Designing a minibinder for a Variovorax tail assembly chaperone

The target is a tail assembly chaperone from Variovorax, or possibly one domain of it.

Target sequence: MPKTKLGRPPESFDHTVKFIGLDGREDEIKVKFRYRTREEYAEFMDELFSAKKSEGAVAAGAEIKAAAKEGIDRDVEHIEGALLGWDFEDALDRVSIRLLANEVPAAIAAITDDYRVAITEGRVKN

Starting binder, 67 residues: MKTAKEYIEELINAKSLDEVLSIVSEVRKEIKKDPEFKKEFKELLKLFKPYMGIPQYNFIKHLVFKN

Predicted starting complex, target first:
């Protein structure tokens, strides 16, 4: 008899995310992901794509600074929706998430890719 | 017939996941037909990564180029 019970999903699940740190070496962080069903994840992604965008952000090359700010703000929204905790010394809050997104984009990429895989393809051991 | 640039602009301006998925579906069809379109789309998508943010860029890239 399987141990898995239907209709009682967890509120969260732990995961170790690996990324290339600022020293160019492999680093890792433990995170607590917000559990979402596949349908709830689709709703989350819908909310992220629905968020208001700056008009003209794609129009001219003179917008590099504005584009970076827009992208970092989207990164922050994604992380805020995906994480309930992390083991960085900093508190998990908007200021620290923005620092991470701005300073260590590899961590943002790894966290959000691991979240998508865990939700849509199943959690991977090993 | 839409160009790669026109598709990128639609993706940037999309206001729902359904709209994104519809655009991705059309892009995948064009990629199968036209290797030059695929190359151009990939290059332009990369150019707009700073606007999209990292996770949205990776999400779209994954859906467009997965087998």
């Amino acid at each position: 008899m399987p141990k898995t019970k239907l209709g009682r999903p967890p509120e969260s699940f732990d995961h170790t995310v690996k990324f290339i740190g600022l020293d160019g070496r492999e680093d890792e962080i433990k995170v607590k992901f917000r559990y979402r069903t596949r349908e709830e994840y689709a709703e989350f992604m819908d909310e992220l794509f629905s968020a208001k965008k700056s008009e003209g952000a794609v129009a001219a090359g003179a917008e590099i600074k504005a584009a970076a700010k827009e992208g970092i703000d989207r990164d922050v929204e994604h992380i805020e929706g995906a994480l309930l905790g992390w083991d960085f010394e900093d508190a998990l809050d908007r200021v620290s998430i923005r620092l991470l997104a701005n300073e260590v984009p590899a961590a943002i990429a790894a966290i959000t890719d691991d979240y998508r895989v865990a939700i849509t393809e199943g959690r991977v051991k090993n | 017939m839409k160009t790669a640039k026109e598709y990128i602009e639609e993706l940037i301006n999309a206001k729902s996941l359904d709209e994104v998925l519809s655009i991705v579906s059309e892009v995948r069809k064009e990629i199968k037909k036209d290797p030059e379109f695929k190359k151009e789309f990939k290059e332009l998508l990369k150019l707009f990564k700073p606007y999209m943010g990292i996770p949205q860029y990776n999400f779209i890239k994954h859906l467009v180029f997965k087998n």

The site is mostly helical. It offers hydrophobic surface at Met45 and Phe49 and around Pro105, Ile108 and Ala109, charged residues including Asp46, Glu70, Arg74, Asp75 and Arg116, and a loop carrying Lys53. Every structure and effect described here is computed, and none comes from measurement.

The binder begins with Leu17 and Val20 of helix 2 against target Phe49, which helix 4 also touches while reaching across to target Asp75. All mutations are in the binder. Each candidate is made from, and compared with, the current lead, initially the starting design.

If we make Lys15Tyr and Tyr51Phe, do we lose affinity?

Prediction: Yes, affinity falls sharply, and the lead stands. Binder Lys15, in a loop, only grazes target Phe49 and Ser50, while Tyr51 in helix 3 rests on target Ala67 and hydrogen-bonds through its backbone to target Arg74. The candidate cannot be placed reliably, so contacts cannot tell us which mutation is responsible.

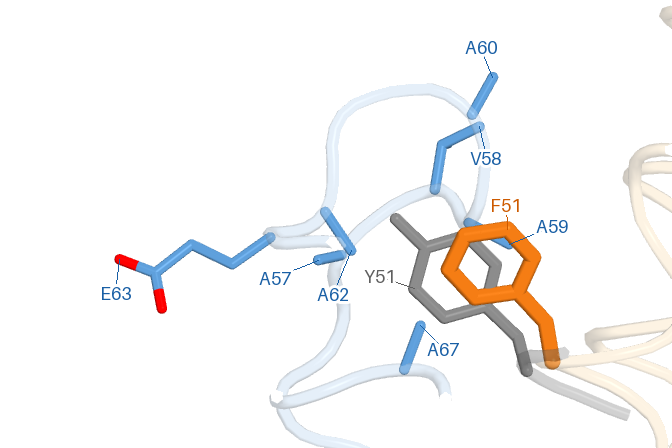
Tyr51Phe near target Val58, Glu63 and Ala67, with the old side chain gray, the new one orange and target residues blue. Throughout, dashed lines are the polar contacts of just the one model drawn; the text follows the consensus of the predictions, so the two can differ.

Is the variant with Tyr51Asp and Ile60Leu predicted to improve on the current lead?

Prediction: No, it is roughly equal, and neither mutation is kept. Asp51 preserves the contacts with target Ala67 and Arg74, suggesting that they need no aromatic ring. In helix 4, Leu60 meets target Phe49 as isoleucine does. New hydrogen bonds elsewhere, to target Lys53 and Asp113, bring no clear net benefit.

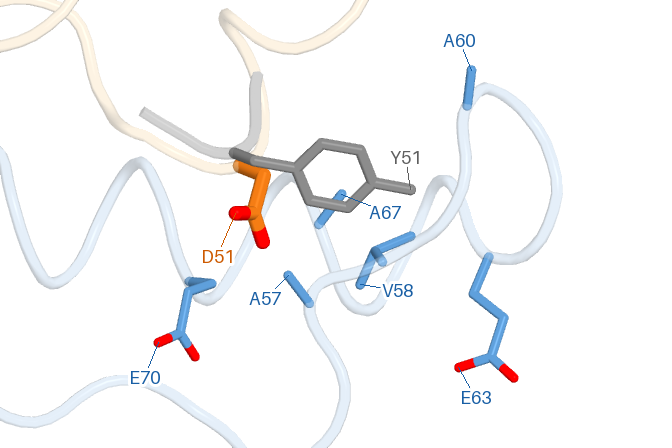
Tyr51Asp beside target Val58, Ala67 and Glu70.

So if I introduce Ile12Tyr and Pro55Ala, does binding go down?

Prediction: No, it goes up, and this candidate becomes the current lead. In helix 1, Ile12 scarcely reaches target Lys53, whereas Tyr12 lies against it and hydrogen-bonds to target Glu70 and the Ser54 backbone. In helix 4, Ala55 still touches target His78 and Thr112, and its backbone now bonds to target Asp75. Unlike proline, alanine has an amide hydrogen to donate. Either mutation could account for the gain.

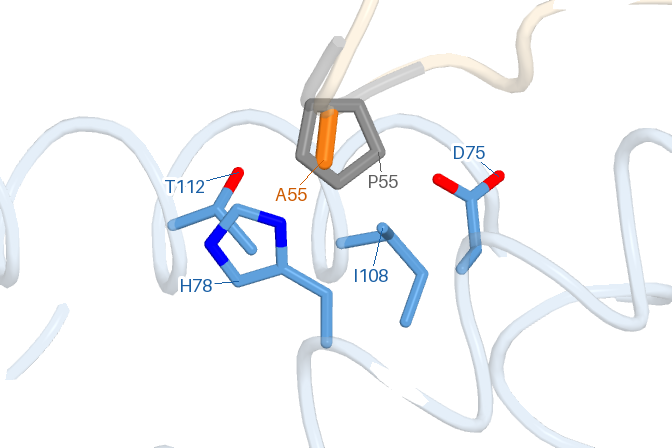
Pro55Ala among target Asp75, His78, Ile108 and Thr112.

Could you tell me whether Ser16Tyr with Ile54Val is likely to hurt the interaction?

Prediction: Yes, it likely hurts badly, so both are dropped. Loop residue Tyr16 presses on target Asp46, which serine only brushes, and neighbouring Leu17 loses its packing against target Asp46 and Phe49. In helix 4, the shorter Val54 trades target Pro105 for Ile108, and binder Ile60 leaves target Phe49. Poorer coverage of that ring may explain the loss.

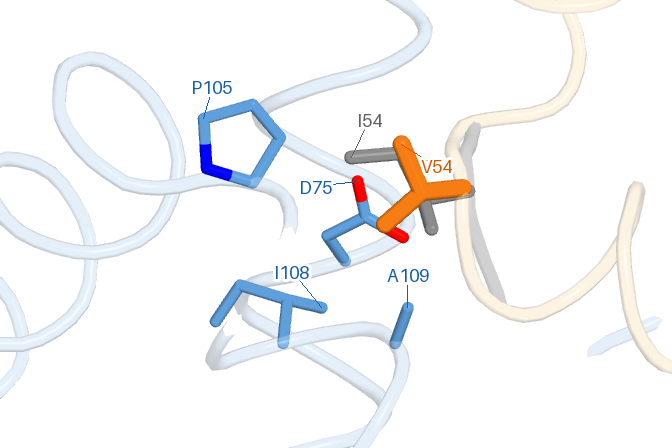
Ile54Val with target Asp75, Pro105, Ile108 and Ala109.

What would you expect Ile54Leu and Phe59Trp to do to binding strength, if anything?

Prediction: Probably weaken it greatly, leaving the lead unchanged. Leu54 holds target Asp75 and Pro105 but loses Ala109. In helix 4, Trp59 meets target Met45, Phe49 and Arg116 just as phenylalanine does, so its larger ring finds no new partner. Binder Tyr12 also releases target Lys53 and Ser54, perhaps because the binder shifts.

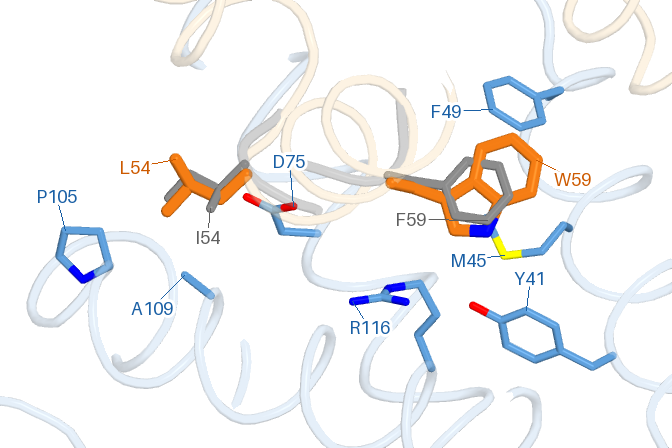
Ile54Leu and Phe59Trp with target Met45, Phe49, Pro105, Ala109 and Arg116.

How do Tyr12Trp and Gln56Glu affect the binder's recognition of the target?

Prediction: Recognition looks essentially the same, and the lead stays. Trp12 lies against target Lys53, Val58 and Glu70 but lacks tyrosine's hydrogen bond to Glu70. Glu56, in helix 4, remains on target Phe49 and forms a salt bridge with target Arg74, which loses its bond to the binder's Tyr51 backbone. These exchanges may cancel.

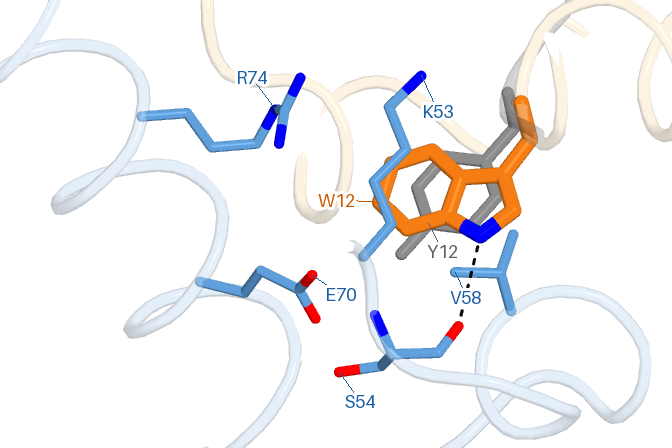
Tyr12Trp near target Lys53, Ser54, Val58 and Glu70.

If we make Pro50Tyr and Ala55Asp, do we lose affinity?

Prediction: Yes, affinity falls steeply, and the pair is discarded. In the lead, Pro50 of helix 3 touches target Ala67 and shares a backbone hydrogen bond with target Gly71. No dependable arrangement emerges for the candidate. Asp55 would put negative charge beside target Asp75, making repulsion plausible, though replacing the rigid proline could also matter.

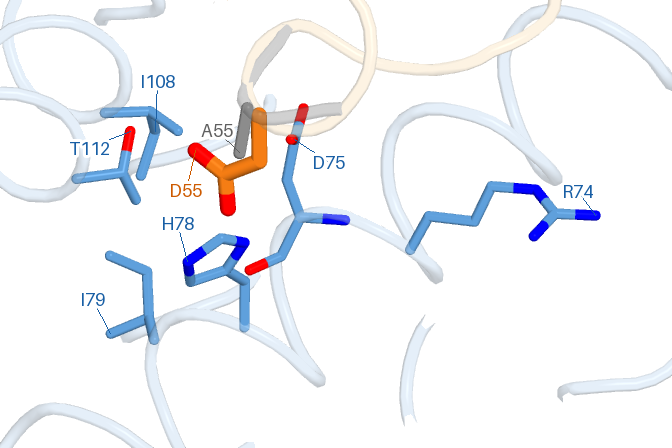
Ala55Asp laid onto the earlier design's pose, near target Arg74, Asp75, His78 and Thr112.

Would the variant with Ile54Asp and Ala55Phe be an improvement on the current lead?

Prediction: No, it is a large step backward and is set aside. Its placement is too uncertain to read contacts from. On chemical grounds, aspartate should poorly suit the nonpolar surface of target Pro105 and Ala109, and phenylalanine may crowd the space alanine occupies.

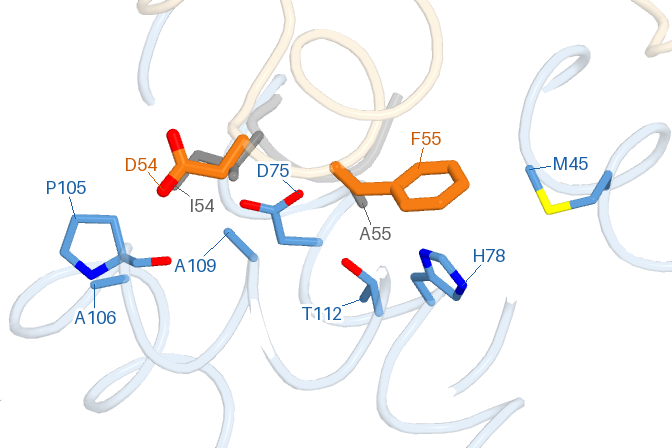
Ile54Asp and Ala55Phe with target Asp75, His78, Pro105 and Ala109.

So if I introduce Tyr51His and Ile54Arg, does binding go down?

Prediction: Yes, it drops, and the lead is retained. His51 keeps target Ala67 but loses Val58 and the backbone bond to Arg74. Arg54 has the same partners as isoleucine, though a charge on nonpolar surface may be costly. Elsewhere, binder Tyr12 loses its bond to target Ser54, and binder Ile60 leaves target Phe49.

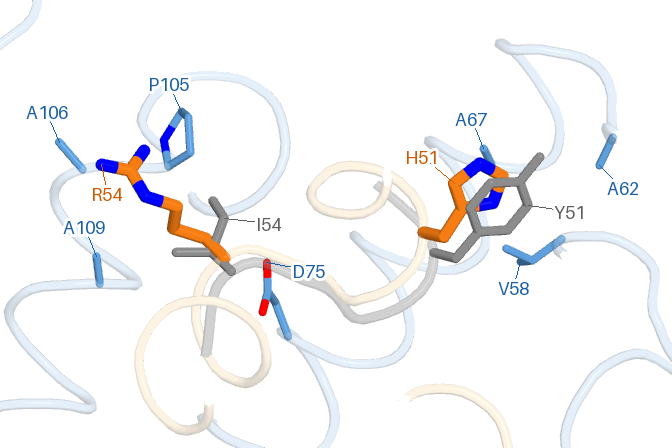
Tyr51His and Ile54Arg with target Val58, Ala67, Asp75, Pro105 and Ala109.

Are Tyr12Lys and Tyr51Ala likely to hurt the interaction with the target?

Prediction: No, they should actually help, and both enter the current lead. Ala51 keeps the contact with target Ala67 and the backbone bond to Arg74 using a much smaller side chain, and binder Leu17 gains target Met45. Yet Lys12 gives up tyrosine's interactions and merely skims target Lys52. The contacts do not readily explain the gain.

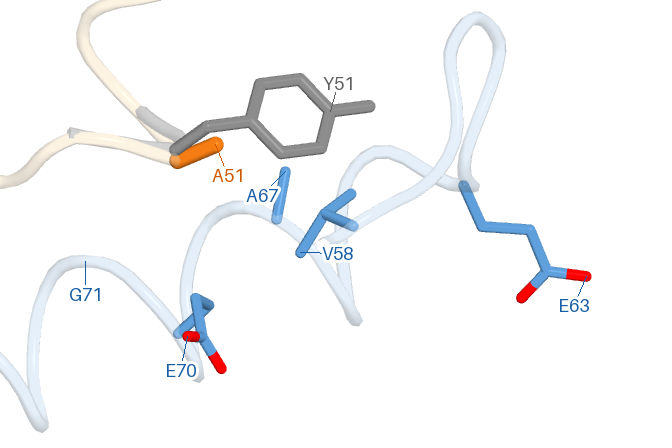
Tyr51Ala near target Val58, Ala67, Glu70 and Gly71.

What would you expect Lys15His and Leu17Met to do to the strength of binding?

Prediction: Probably weaken it, so neither is carried forward. Position 15 stays at the fringe of the interface. Met17 retains most of leucine's contacts, including the backbone bond to target Asp46, but loses target Ala42. Branched leucine may fill this spot better than flexible methionine, although the histidine could contribute too.

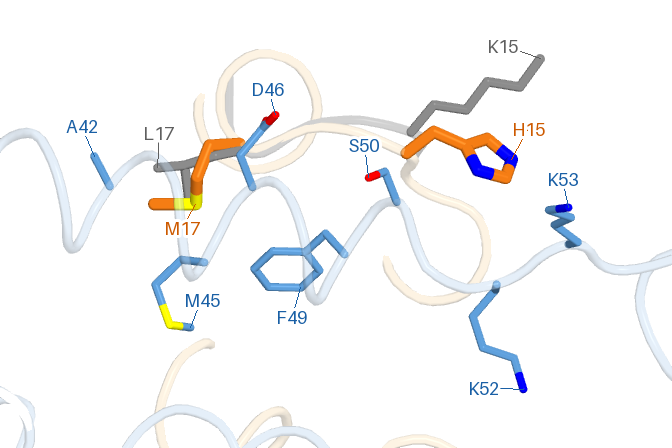
Lys15His and Leu17Met with target Ala42, Met45, Asp46, Phe49 and Ser50.

Could you help me understand the effect of Ile54Leu and Ala55Trp on recognition?

Prediction: Recognition suffers severely, and the lead stands. Leu54 loses target Ile108 and Ala109. Trp55 reaches across to target Met45, Leu48 and Phe49, but binder Leu17 stops packing against target Met45, Asp46 and Phe49. The bulky ring may win its contacts by pushing helix 2 away.

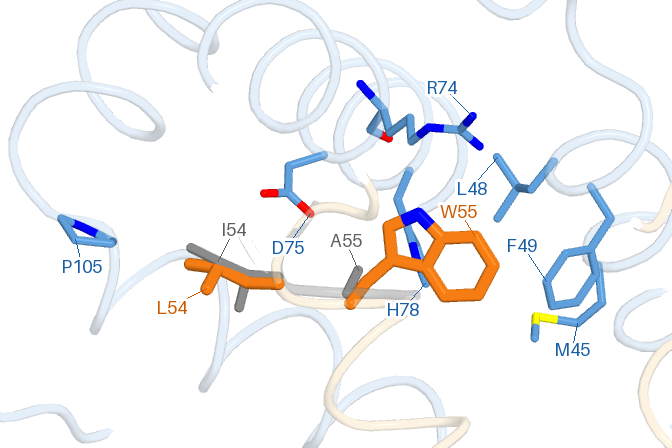
Ile54Leu and Ala55Trp with target Met45, Leu48, Phe49, Asp75 and Pro105.

If we make Lys15Arg and Ile54Leu, do we lose affinity?

Prediction: Yes, affinity falls, and the candidate is dropped. Arg15 makes only glancing contacts around the target's loop. Leu54 again keeps target Asp75 and Pro105 while losing Ile108 and Ala109. Leucine matches isoleucine in size but branches farther from the backbone, so shape may be the issue.

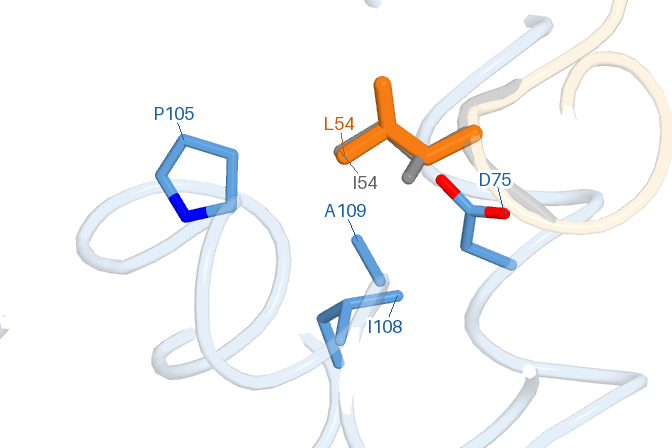
Ile54Leu beside target Asp75, Pro105, Ile108 and Ala109.

Is the variant with Lys12Tyr and Lys15Arg predicted to improve on the current lead?

Prediction: Yes, it is an improvement and takes over as the lead. Tyr12 recovers its packing against target Lys53 and its hydrogen bonds to target Ser54 and Glu70, although binder Leu17 loses target Met45. Arg15 touches the target only lightly, so tyrosine offers the likelier explanation, but neither mutation is tested alone. Arginine's presence here also points to Leu54 as the previous candidate's weakness.

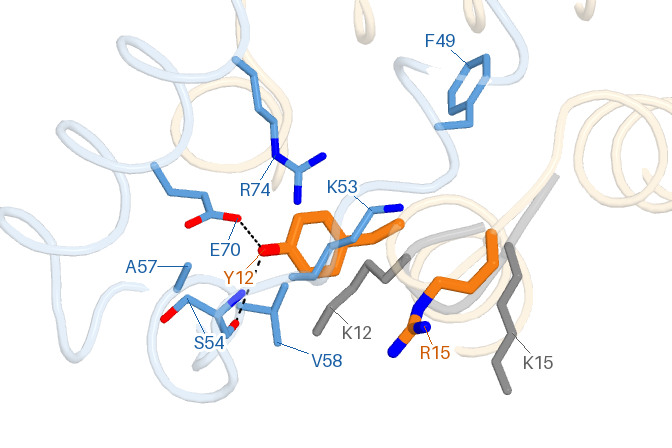
Lys12Tyr and Lys15Arg with target Phe49, Lys53, Ser54 and Glu70.

So if I introduce Leu17Asn and Ala55Val, does binding go down?

Prediction: Yes, it drops a long way, and the lead is unchanged. Polar Asn17 keeps the backbone bond to target Asp46 and touches target Met45, but forfeits leucine's packing against target Ala42, Asp46 and Phe49. Val55 adds packing against target Leu48 and Asp75. Lost hydrophobic cover at 17, crowding at 55, or both could be responsible.

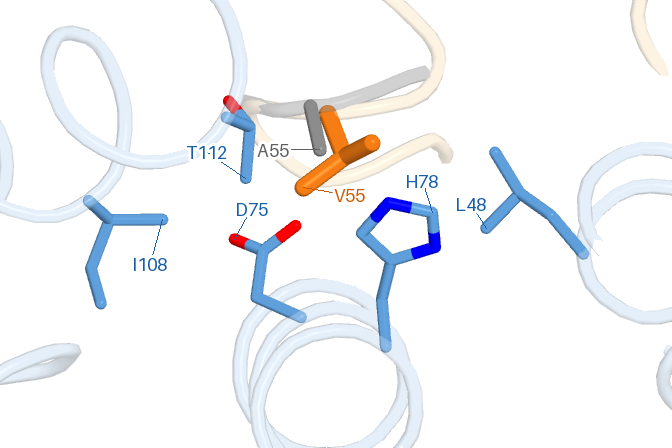
Ala55Val among target Leu48, Asp75, His78 and Thr112.

Could you tell me whether Ser16Thr and Val20Met are likely to hurt the interaction?

Prediction: Yes, they likely hurt it greatly, and neither is kept. Thr16 is as peripheral as serine, and Met20 touches target Phe49 as valine does. However, binder Leu17 no longer packs against target Asp46, nor binder Ile60 against target Phe49. Extra bulk may unsettle these neighbours, though the contacts only partly explain so large a loss.

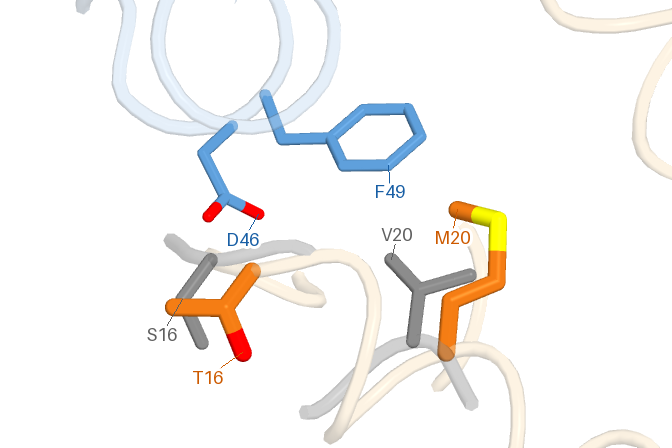
Ser16Thr and Val20Met beside target Asp46 and Phe49.

What would you expect Phe48Val and Gln56Asn to do to binding strength, if anything?

Prediction: Probably nothing, and the lead remains. In helix 3, Val48 reaches target Val58, whereas phenylalanine has no lasting target contact. Asn56 stays on target Phe49. Other packing gains, such as binder Leu17 on target Met45, may be offset as binder Ala51 loses its bond to target Arg74 and binder Arg15 nears the similarly charged target Lys53.

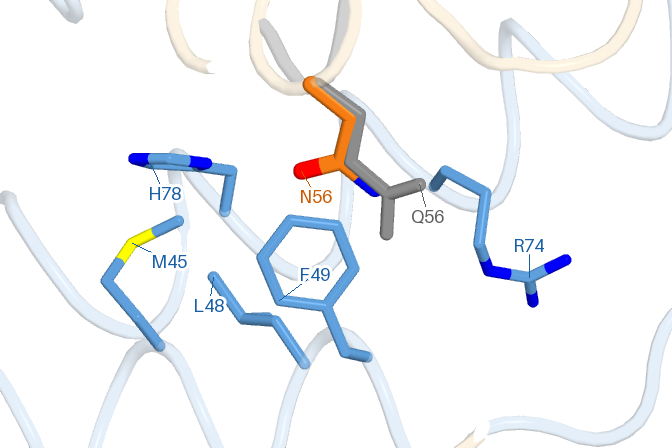
Gln56Asn near target Leu48, Phe49 and Arg74.

The best design overall carries Ile12Tyr, Lys15Arg, Tyr51Ala and Pro55Ala. It is predicted to bind far better than the starting design, and its interface is modelled with confidence.

Final sequence: MKTAKEYIEELYNARSLDEVLSIVSEVRKEIKKDPEFKKEFKELLKLFKPAMGIAQYNFIKHLVFKN

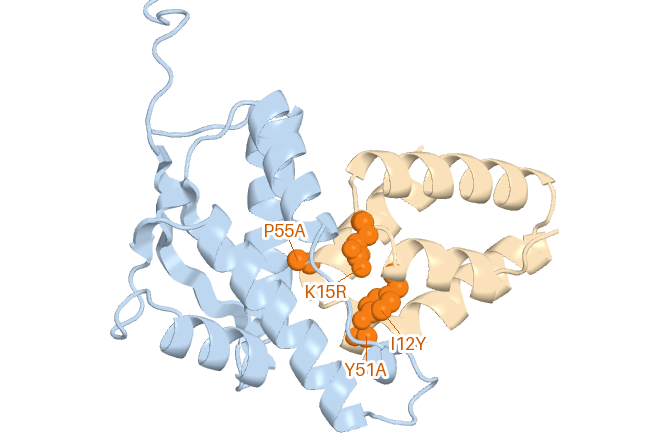
The whole final complex, with the target pale blue, the binder pale orange and side chains that differ from the start as orange spheres.

What does this target want from a binder? Because mutations come in pairs, preferences at single positions are inferences. The predictions favor close cover of target Phe49 by binder Leu17, Val20, Gln56, Phe59 and Ile60, with binder Phe59 and His62 also meeting target Arg116. They favor isoleucine at 54, fitted to target Pro105, Ile108 and Ala109, and a small alanine at 55, with both backbones bonding to target Asp75.

Around this core, binder Pro50 and Ala51 rest on target Ala67, and the backbones of binder residues 14, 17, 50 and 51 bond to target Lys53, Asp46, Gly71 and Arg74, respectively. A small side chain suffices at 51. Tyrosine at 12 usefully links the target's loop with its Glu70, although tryptophan and lysine also appear in candidates that hold level or improve. Arginine at 15, glutamate or asparagine at 56 and leucine at 60 seem tolerated.

The predictions argue against replacing binder Ile54 or Leu17, even with similar residues, against bulk or negative charge at 55, and against enlarging positions 16, 20 or 59. Added contacts tend not to pay when the existing packing around target Phe49 is disturbed.